The target is a PH domain-containing protein from Hirschia.

Target sequence: MPKADMELDRWLKGLTQIIGEVLWRDWDPMDINEDPTSIDVYDPLVPGILRLLLNDAEPSEVADHLWKLEEEDLKLSVSQADTVDAANMLVNETHIYMDEHPQPNTYK

Starting binder sequence: MSKKKKKKKESDKEGKDKILRLGKLMAAELKEWAESLEDEDDKEFIEELIEIAEEKFERYAENLDPEVFAFYVKMSIKVIAEILEELAQ

Predicted starting complex, target first:
């Protein structure tokens, strides 16, 4: 595997891990995070959120996405404030990561 | 264990066994769809995602409450299908 591809892959895995951790730690609409074996239960949701964040989504756009997941896929009543707080955390944590770890340039 | 708790635990296991069988069936359908992809790298990528999901279905059928397990199976299948649809374009 070329060195540049390995750097981008490693960078994406780090960002993916951060998103998964925030979803489990700070969002957790199913209230499952007291069970450590559930740490990756929200991982299927990461690609959609990653796509939003890589396209510079505003916190309100991330909150709208989470709200749709809560209403349409989970069928749960979640406070709007909790959803907004989780969205802010997703944006803030990934911005810190990207500031500290610039996306690798995989093309000359 | 009370009579109600034992009956609920047995019902939960039956529900999760049904969800697991459905998840495996849908994963098999996704594998068949993936065979139509022209790009071999895309095919290998999506097949790896499906295999990871199947492994987690087996583990989570034992560990999660039925509602959480149903969510995991549904969202895993939904997201993989969405990726497949994009790759097929």
């Amino acid at each position: 595997m070329p060195k540049a591809d390995m750097e981008l892959d490693r960078w994406l895995k780090g960002l993916t891990q951060i998103i998964g951790e925030v979803l489990w730690r700070d969002w957790d609409p199913m209230d499952i995070n007291e069970d450590p074996t559930s740490i990756d239960v929200y991982d299927p949701l990461v690609p959609g959120i990653l796509r939003l964040l890589l396209n510079d989504a505003e916190p309100s756009e991330v909150a709208d996405h989470l709200w749709k997941l809560e209403e349409e896929d989970l069928k749960l009543s979640v406070s709007q404030a909790d959803t907004v707080d989780a969205a802010n955390m997703l944006v803030n944590e990934t911005h810190i990561y990207m500031d500290e770890h610039p996306q690798p340039n995989t093309y000359k | 264990m009370s009579k109600k708790k034992k009956k609920k635990k047995e019902s939960d296991k039956e529900g999760k066994d049904k969800i697991l069988r459905l998840g495996k069936l849908m994963a098999a359908e996704l594998k068949e769809w993936a065979e139509s992809l022209e790009d071999e790298d895309d095919k290998e990528f999506i097949e790896e995602l499906i295999e990871i999901a199947e492994e987690k279905f087996e583990r989570y059928a034992e560990n999660l409450d039925p509602e959480v397990f149903a969510f995991y199976v549904k969202m895993s299948i939904k997201v993989i299908a969405e990726i497949l649809e994009e790759l097929a374009q």

All structures and binding outcomes described here are computed predictions, and none comes from an experiment.

The first variant is Leu64→Ser + Lys74→Ala. In the starting binder, loop residue Leu64 rests against target Val41, while Lys74 on helix 3 forms a salt bridge with target Asp73 and hydrogen-bonds to its backbone. Computationally, the variant binds less favorably than the starting design, which remains the baseline. Neither new side chain holds a steady contact, although binder Tyr60 gains a hydrogen bond to the backbone of Val41. The cost could come from the lost hydrophobic contact, the lost charge pair or both.

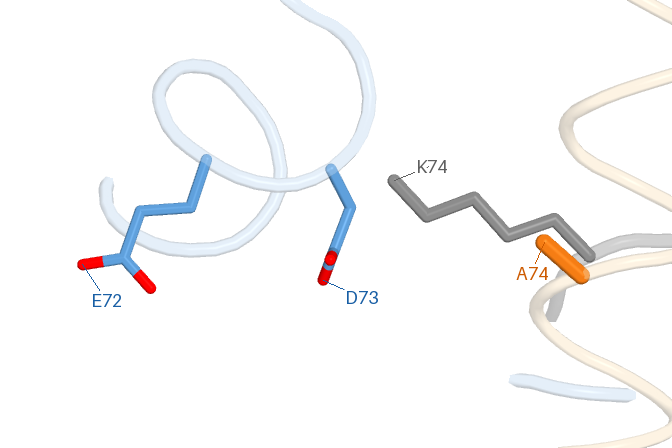
Binder mutation Lys74→Ala near target Glu72 and Asp73, with the old side chain in gray, the new one in orange and the target residues in blue. Dashes in these pictures mark polar contacts in a single prediction; the discussion ignores those that don't recur across predictions.

Tyr72→Phe removes the hydroxyl from a ring on binder helix 3 that lies against target Val41 and Pro44. Under this mutation, predicted affinity drops sharply, and the baseline is kept. The binder can no longer be placed reliably on the target. The contacts do not explain this, since the tyrosine shows no hydrogen bond to the target.

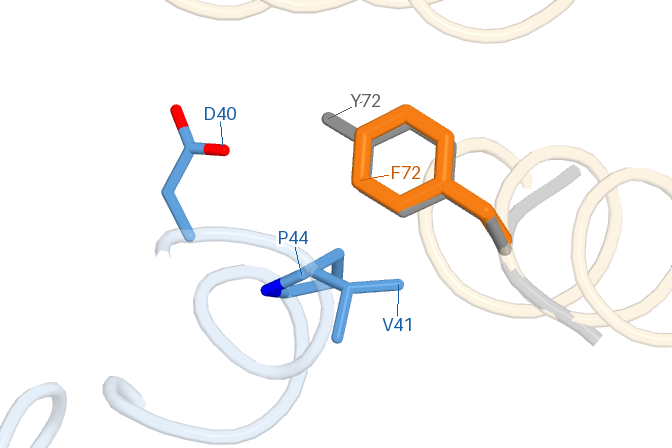
Binder mutation Tyr72→Phe beside target Asp40, Val41 and Pro44.

Tyr72→Asp replaces the same ring, in contact with target Val41 and Pro44, with a short acidic side chain. In the prediction, this strongly disfavors binding, and Tyr72 stays. No dependable bound arrangement emerges. Aspartate probably covers these nonpolar residues poorly, and it would bring a negative charge close to target Asp40.

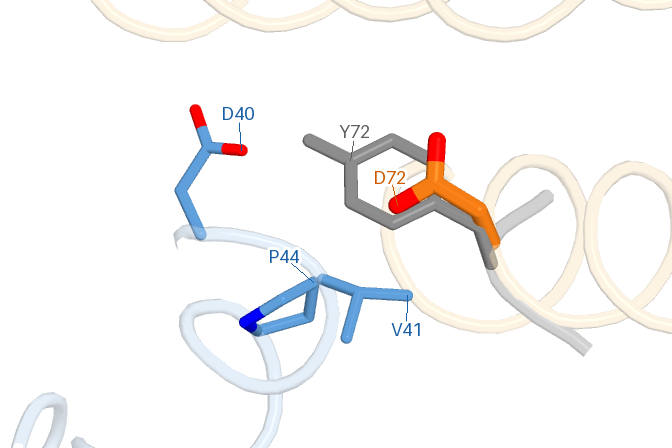
Binder mutation Tyr72→Asp beside target Asp40, Val41 and Pro44.

Val68→Met lengthens a side chain on binder helix 3 that touches target Met30. With it applied, binding is expected to be greatly reduced, so Val68 is retained. The modelled complex is too uncertain to assign contacts. One plausible reading is that the space suits a compact, branched residue and cannot take a longer, flexible one.

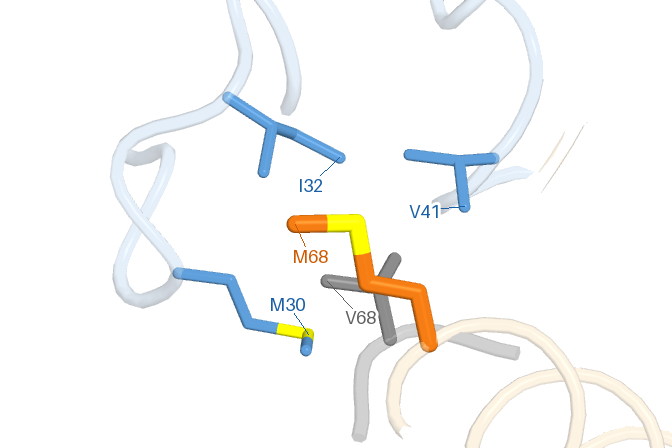
Binder mutation Val68→Met with target Met30, Ile32 and Val41.

Asp41→Lys + Arg59→Phe changes two positions on binder helix 2. Binder Asp41 has no lasting contact with the target, and Arg59 forms a salt bridge with target Asp40. Computationally, this variant binds more favorably than the baseline, and both mutations are carried forward.

Binder Lys41 also makes no steady contact, while Phe59 settles against target Thr37. Binder Tyr60 trades its earlier hydrogen bond to target Asp40 for bonds to the backbone of Thr37, Asp40 and Val41, and binder Phe71 loses touch with target Tyr42. The new packing and backbone bonds may outweigh the lost salt bridge, but the charge reversal at binder position 41 could also contribute, so neither mutation can be credited alone.

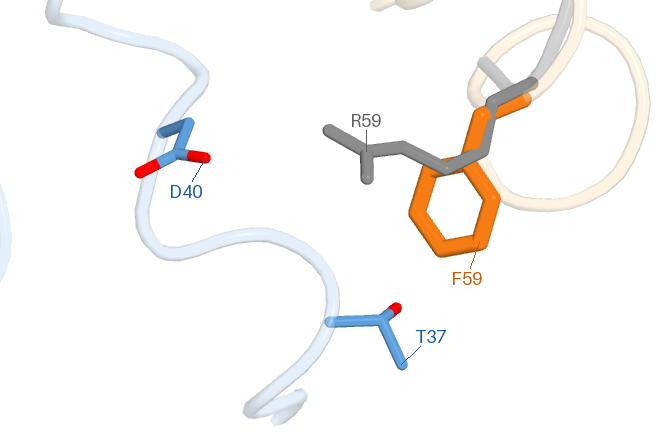
Binder mutation Arg59→Phe with target Thr37 and Asp40.

Tyr72→Phe is now made on the updated baseline, where the tyrosine still contacts target Val41 and Pro44. Modelled affinity moves steeply downward, and the mutation is dropped. Once more there is no trustworthy placement of the binder. The same result in two backgrounds suggests that the hydroxyl matters, though its role remains unclear.

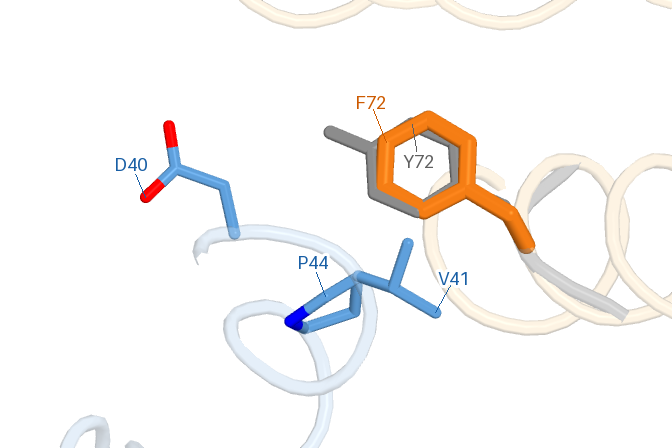
Binder mutation Tyr72→Phe, overlaid on the earlier design's pose, with target Asp40, Val41 and Pro44.

Tyr60→His puts a smaller ring on binder helix 2. The tyrosine lies against target Asp40 and Val41 and hydrogen-bonds to their backbone and to that of Thr37. This mutation is predicted to strongly favor binding, and the variant becomes the baseline. His60 hydrogen-bonds to target Asp40, and on helix 3 binder Val79 gains contact with target Pro44. Histidine can donate or accept a hydrogen bond at shorter reach than tyrosine, which may let the helices sit better on the target. Fit appears to matter more here than how much the residue touches.

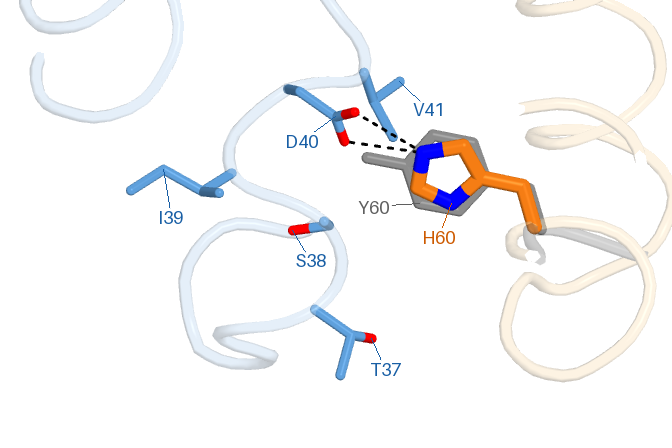
Binder mutation Tyr60→His with the target stretch from Thr37 to Val41.

Tyr72→His makes the same exchange at the binder position facing target Val41 and Pro44. With it applied, computed binding is reduced, and the baseline keeps Tyr72. His72 still touches both residues and adds a hydrogen bond to the Val41 backbone. Binder Lys56 gains a salt bridge with target Asp43, but binder Val79 loses its hold on target Pro44 and Pro47. A polar ring may be a partial substitute for tyrosine, preserving a defined complex at the expense of packing farther along the helix.

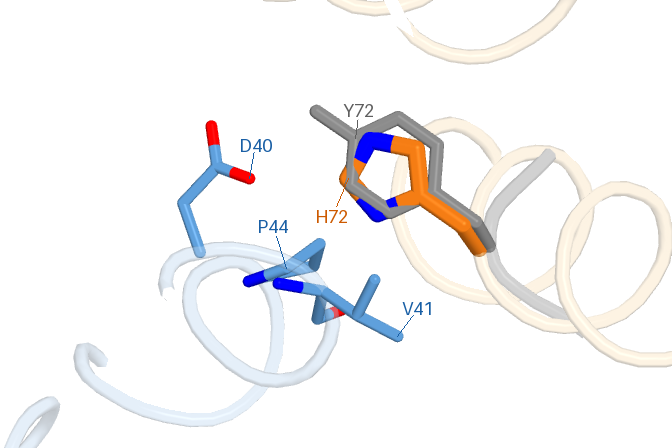
Binder mutation Tyr72→His beside target Asp40, Val41 and Pro44.

Phe71→Tyr + Lys74→Arg alters two residues on binder helix 3. Phe71 sits among target Met30, Leu45 and Leu74, and binder Lys74 engages both the charge and the backbone of target Asp73. Computationally, the variant binds far less favorably than the baseline and is set aside. Tyr71 keeps target Met30 and Leu74 but loses Leu45, and Arg74 keeps the backbone hydrogen bond without the salt bridge. Binder Val79 also parts from target Pro47. A hydroxyl is likely to be costly in such a hydrophobic patch, although its effect cannot be separated from that of the arginine.

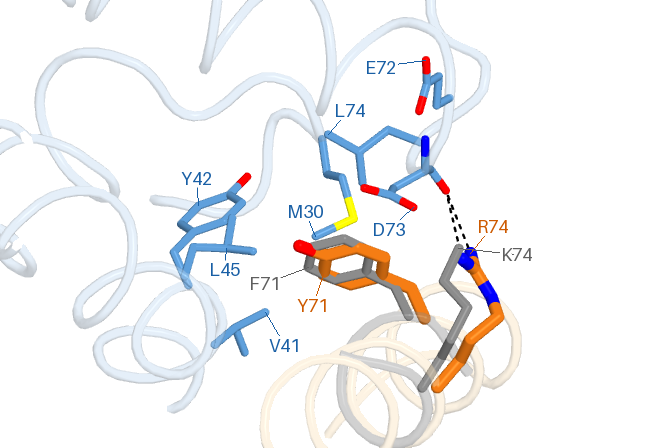
Binder mutations Phe71→Tyr + Lys74→Arg with target residues including Met30, Leu45, Asp73 and Leu74.

Met75→Ala shortens a side chain on binder helix 3 that reaches target Leu45 and Asp73. Under this mutation, predicted affinity moves upward, and Ala75 joins the baseline. The alanine contacts target Pro44, and binder Phe71 gains contact with target Val41. A small, helix-favoring residue may allow a closer approach than methionine does. Binder Lys74 loses its salt bridge with target Asp73, which suggests that this pair is dispensable in this background.

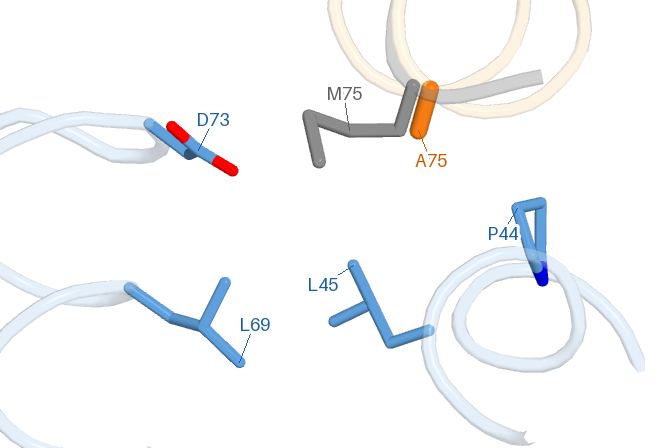
Binder mutation Met75→Ala with target Pro44, Leu45, Leu69 and Asp73.

Tyr72→Met + Ala75→Gly changes two binder residues that meet target Pro44, with Tyr72 also touching target Val41. The pair is computed to strongly disfavor binding, and neither mutation is kept. No reliable complex is obtained. Losing the ring fits the earlier results at position 72, but glycine also removes a contacting methyl group and may loosen the helix, so either could be responsible.

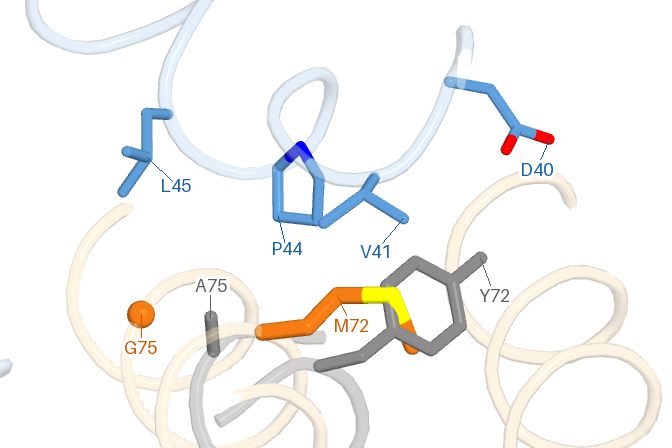
Binder mutations Tyr72→Met + Ala75→Gly with target Asp40, Val41, Pro44 and Leu45.

His60→Tyr + Ala75→Pro replaces the binder histidine bonded to target Asp40 and the alanine resting on target Pro44. With both applied, binding is expected to be much weaker, and the baseline stands. The binder's position on the target becomes uncertain. Tyrosine has already compared poorly with histidine at position 60, and proline, which lacks a backbone amide hydrogen, probably distorts helix 3 as well.

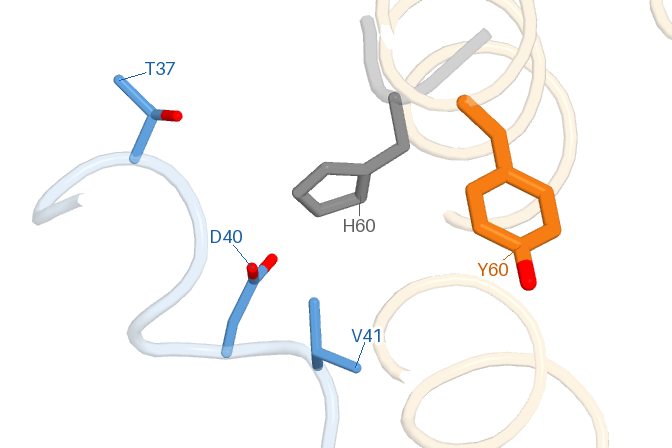
Binder mutation His60→Tyr, overlaid on the earlier design's pose, with target Thr37, Asp40 and Val41.

Lys3→Phe + Glu58→Arg involves residues on binder helices 1 and 2, neither in steady contact with the target. Computationally, the variant binds comparably to the baseline, which is left as it is. The new side chains do not engage the target either, which probably explains why sizable changes in charge and character pass with little effect.

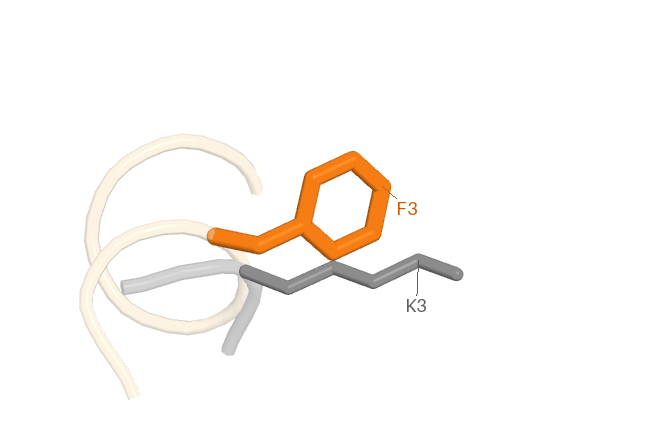
Binder mutation Lys3→Phe, with no target residue near enough to be drawn.

Lys56→Leu + Val68→Thr changes binder helices 2 and 3. Lys56 lies along target Asp40 and forms a salt bridge with it, while Val68 now touches target Met30 and Ile32. Under these mutations, modelled affinity falls a long way, and both are discarded. The complex is too poorly defined to show new contacts. Leucine cannot pair with the aspartate's charge, and threonine, though shaped like valine, brings a hydroxyl to a nonpolar surface. Either or both could account for the loss.

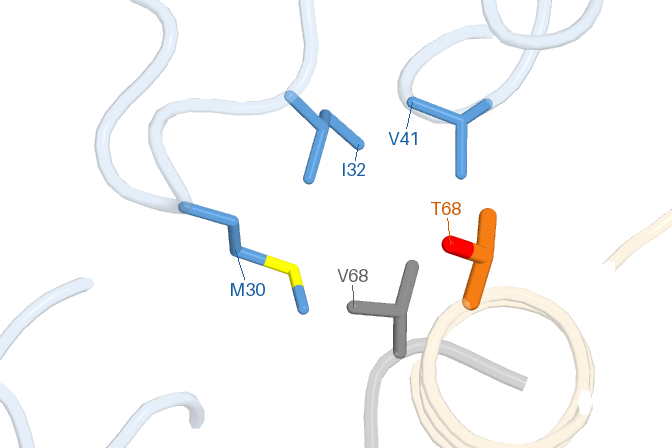
Binder mutation Val68→Thr with target Met30, Ile32 and Val41.

Ser2→Pro + Ser76→Thr replaces two binder serines. Ser2, at the start of helix 1, has no stable target contact, and Ser76 on helix 3 only grazes target Pro44. The pair has a neutral influence on predicted binding and is not adopted. Pro2 makes no steady contact and Thr76 still just brushes Pro44, so the added methyl group seems to find little to pack against.

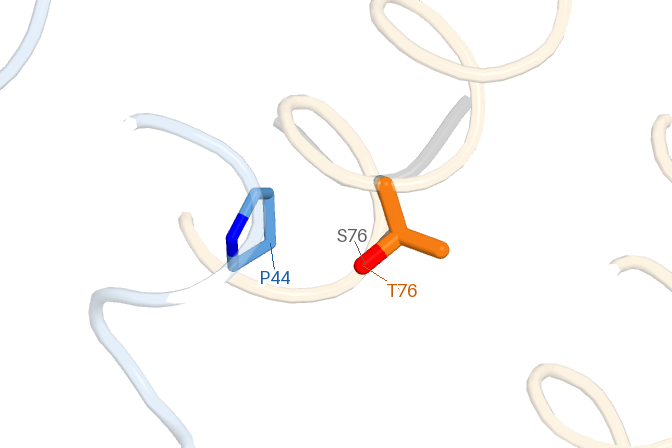
Binder mutation Ser76→Thr near target Pro44.

Lys3→Phe + Val79→Leu combines a change at binder Lys3, which does not engage the target, with one at Val79, which rests on target Pro44 and Pro47. With these applied, binding is predicted to be roughly maintained, and the baseline is unchanged. Phe3 stays out of the interface, and Leu79 meets the same prolines, suggesting room for a slightly larger aliphatic residue.

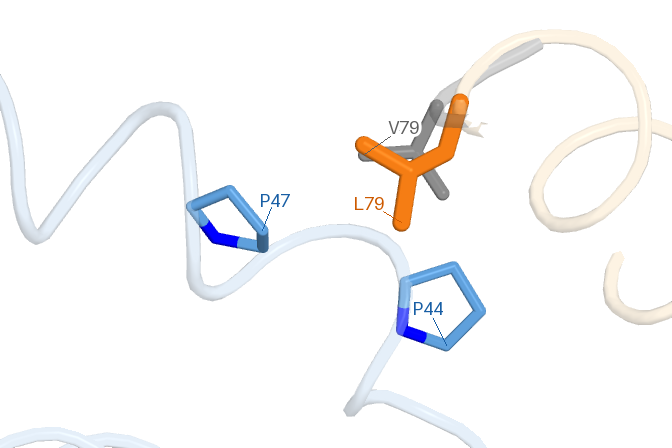
Binder mutation Val79→Leu with target Pro44 and Pro47.

Val79→Leu alone isolates the change at the binder residue touching target Pro44 and Pro47. Computationally, this variant binds about as well as the baseline, and Val79 is kept. Leucine preserves the contacts with both prolines, so either side chain appears to cover them adequately.

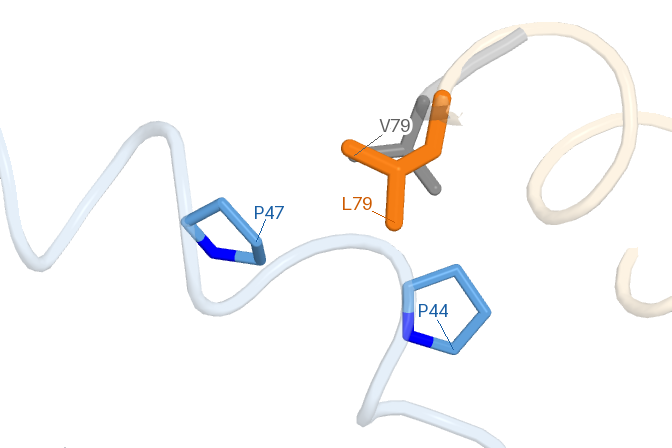
Binder mutation Val79→Leu beside target Pro44 and Pro47.

The best design overall carries Asp41→Lys + Arg59→Phe + Tyr60→His + Met75→Ala. It is predicted to bind far better than the starting binder, with a confidently modelled interface.

Final binder sequence: MSKKKKKKKESDKEGKDKILRLGKLMAAELKEWAESLEDEKDKEFIEELIEIAEEKFEFHAENLDPEVFAFYVKASIKVIAEILEELAQ

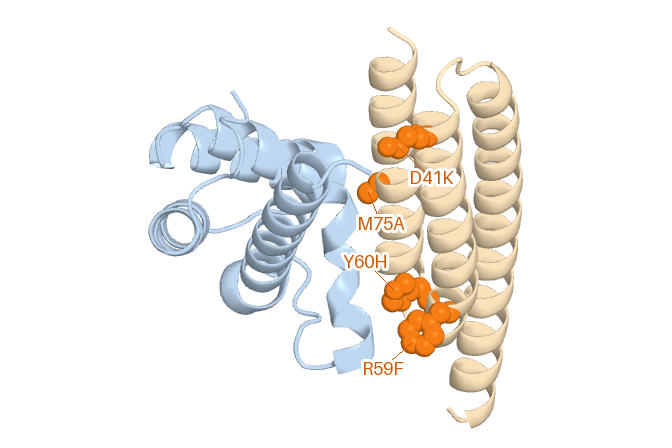
The whole final complex, with the target in pale blue, the binder in pale orange and the side chains that differ from the start as orange spheres.

The predictions favor a binder whose helix 3 presents a closely fitted, largely hydrophobic face to this target. Binder Phe71 sits among target Met30, Val41, Tyr42, Leu45 and Leu74, and the compact Val68 covers target Met30 and Ile32. Binder Tyr72, over target Val41 and Pro44, is preferred to every replacement tried. Alanine is favored over methionine at binder position 75, while either valine or leucine serves at 79.

Around that core, the predictions favor histidine over tyrosine at binder position 60, where it shares target Asp40 with the positively charged binder Lys56. Binder Phe59 and Leu64 supply nonpolar contacts to target Thr37 and Val41, respectively. Binder Lys78 and Glu86 form salt bridges with target Asp73 and Arg51, though no variant tests them.

The clearest changes to avoid are replacing binder Tyr72, even with phenylalanine, and lengthening Val68 to methionine. Evidence from paired mutations also argues, less firmly, against a hydroxyl at binder position 68 or 71, glycine or proline at 75, serine at 64, alanine or arginine at 74, and loss of the charge at 56. The mutations tried at binder positions 2, 3, 58 and 76 leave predicted binding about the same.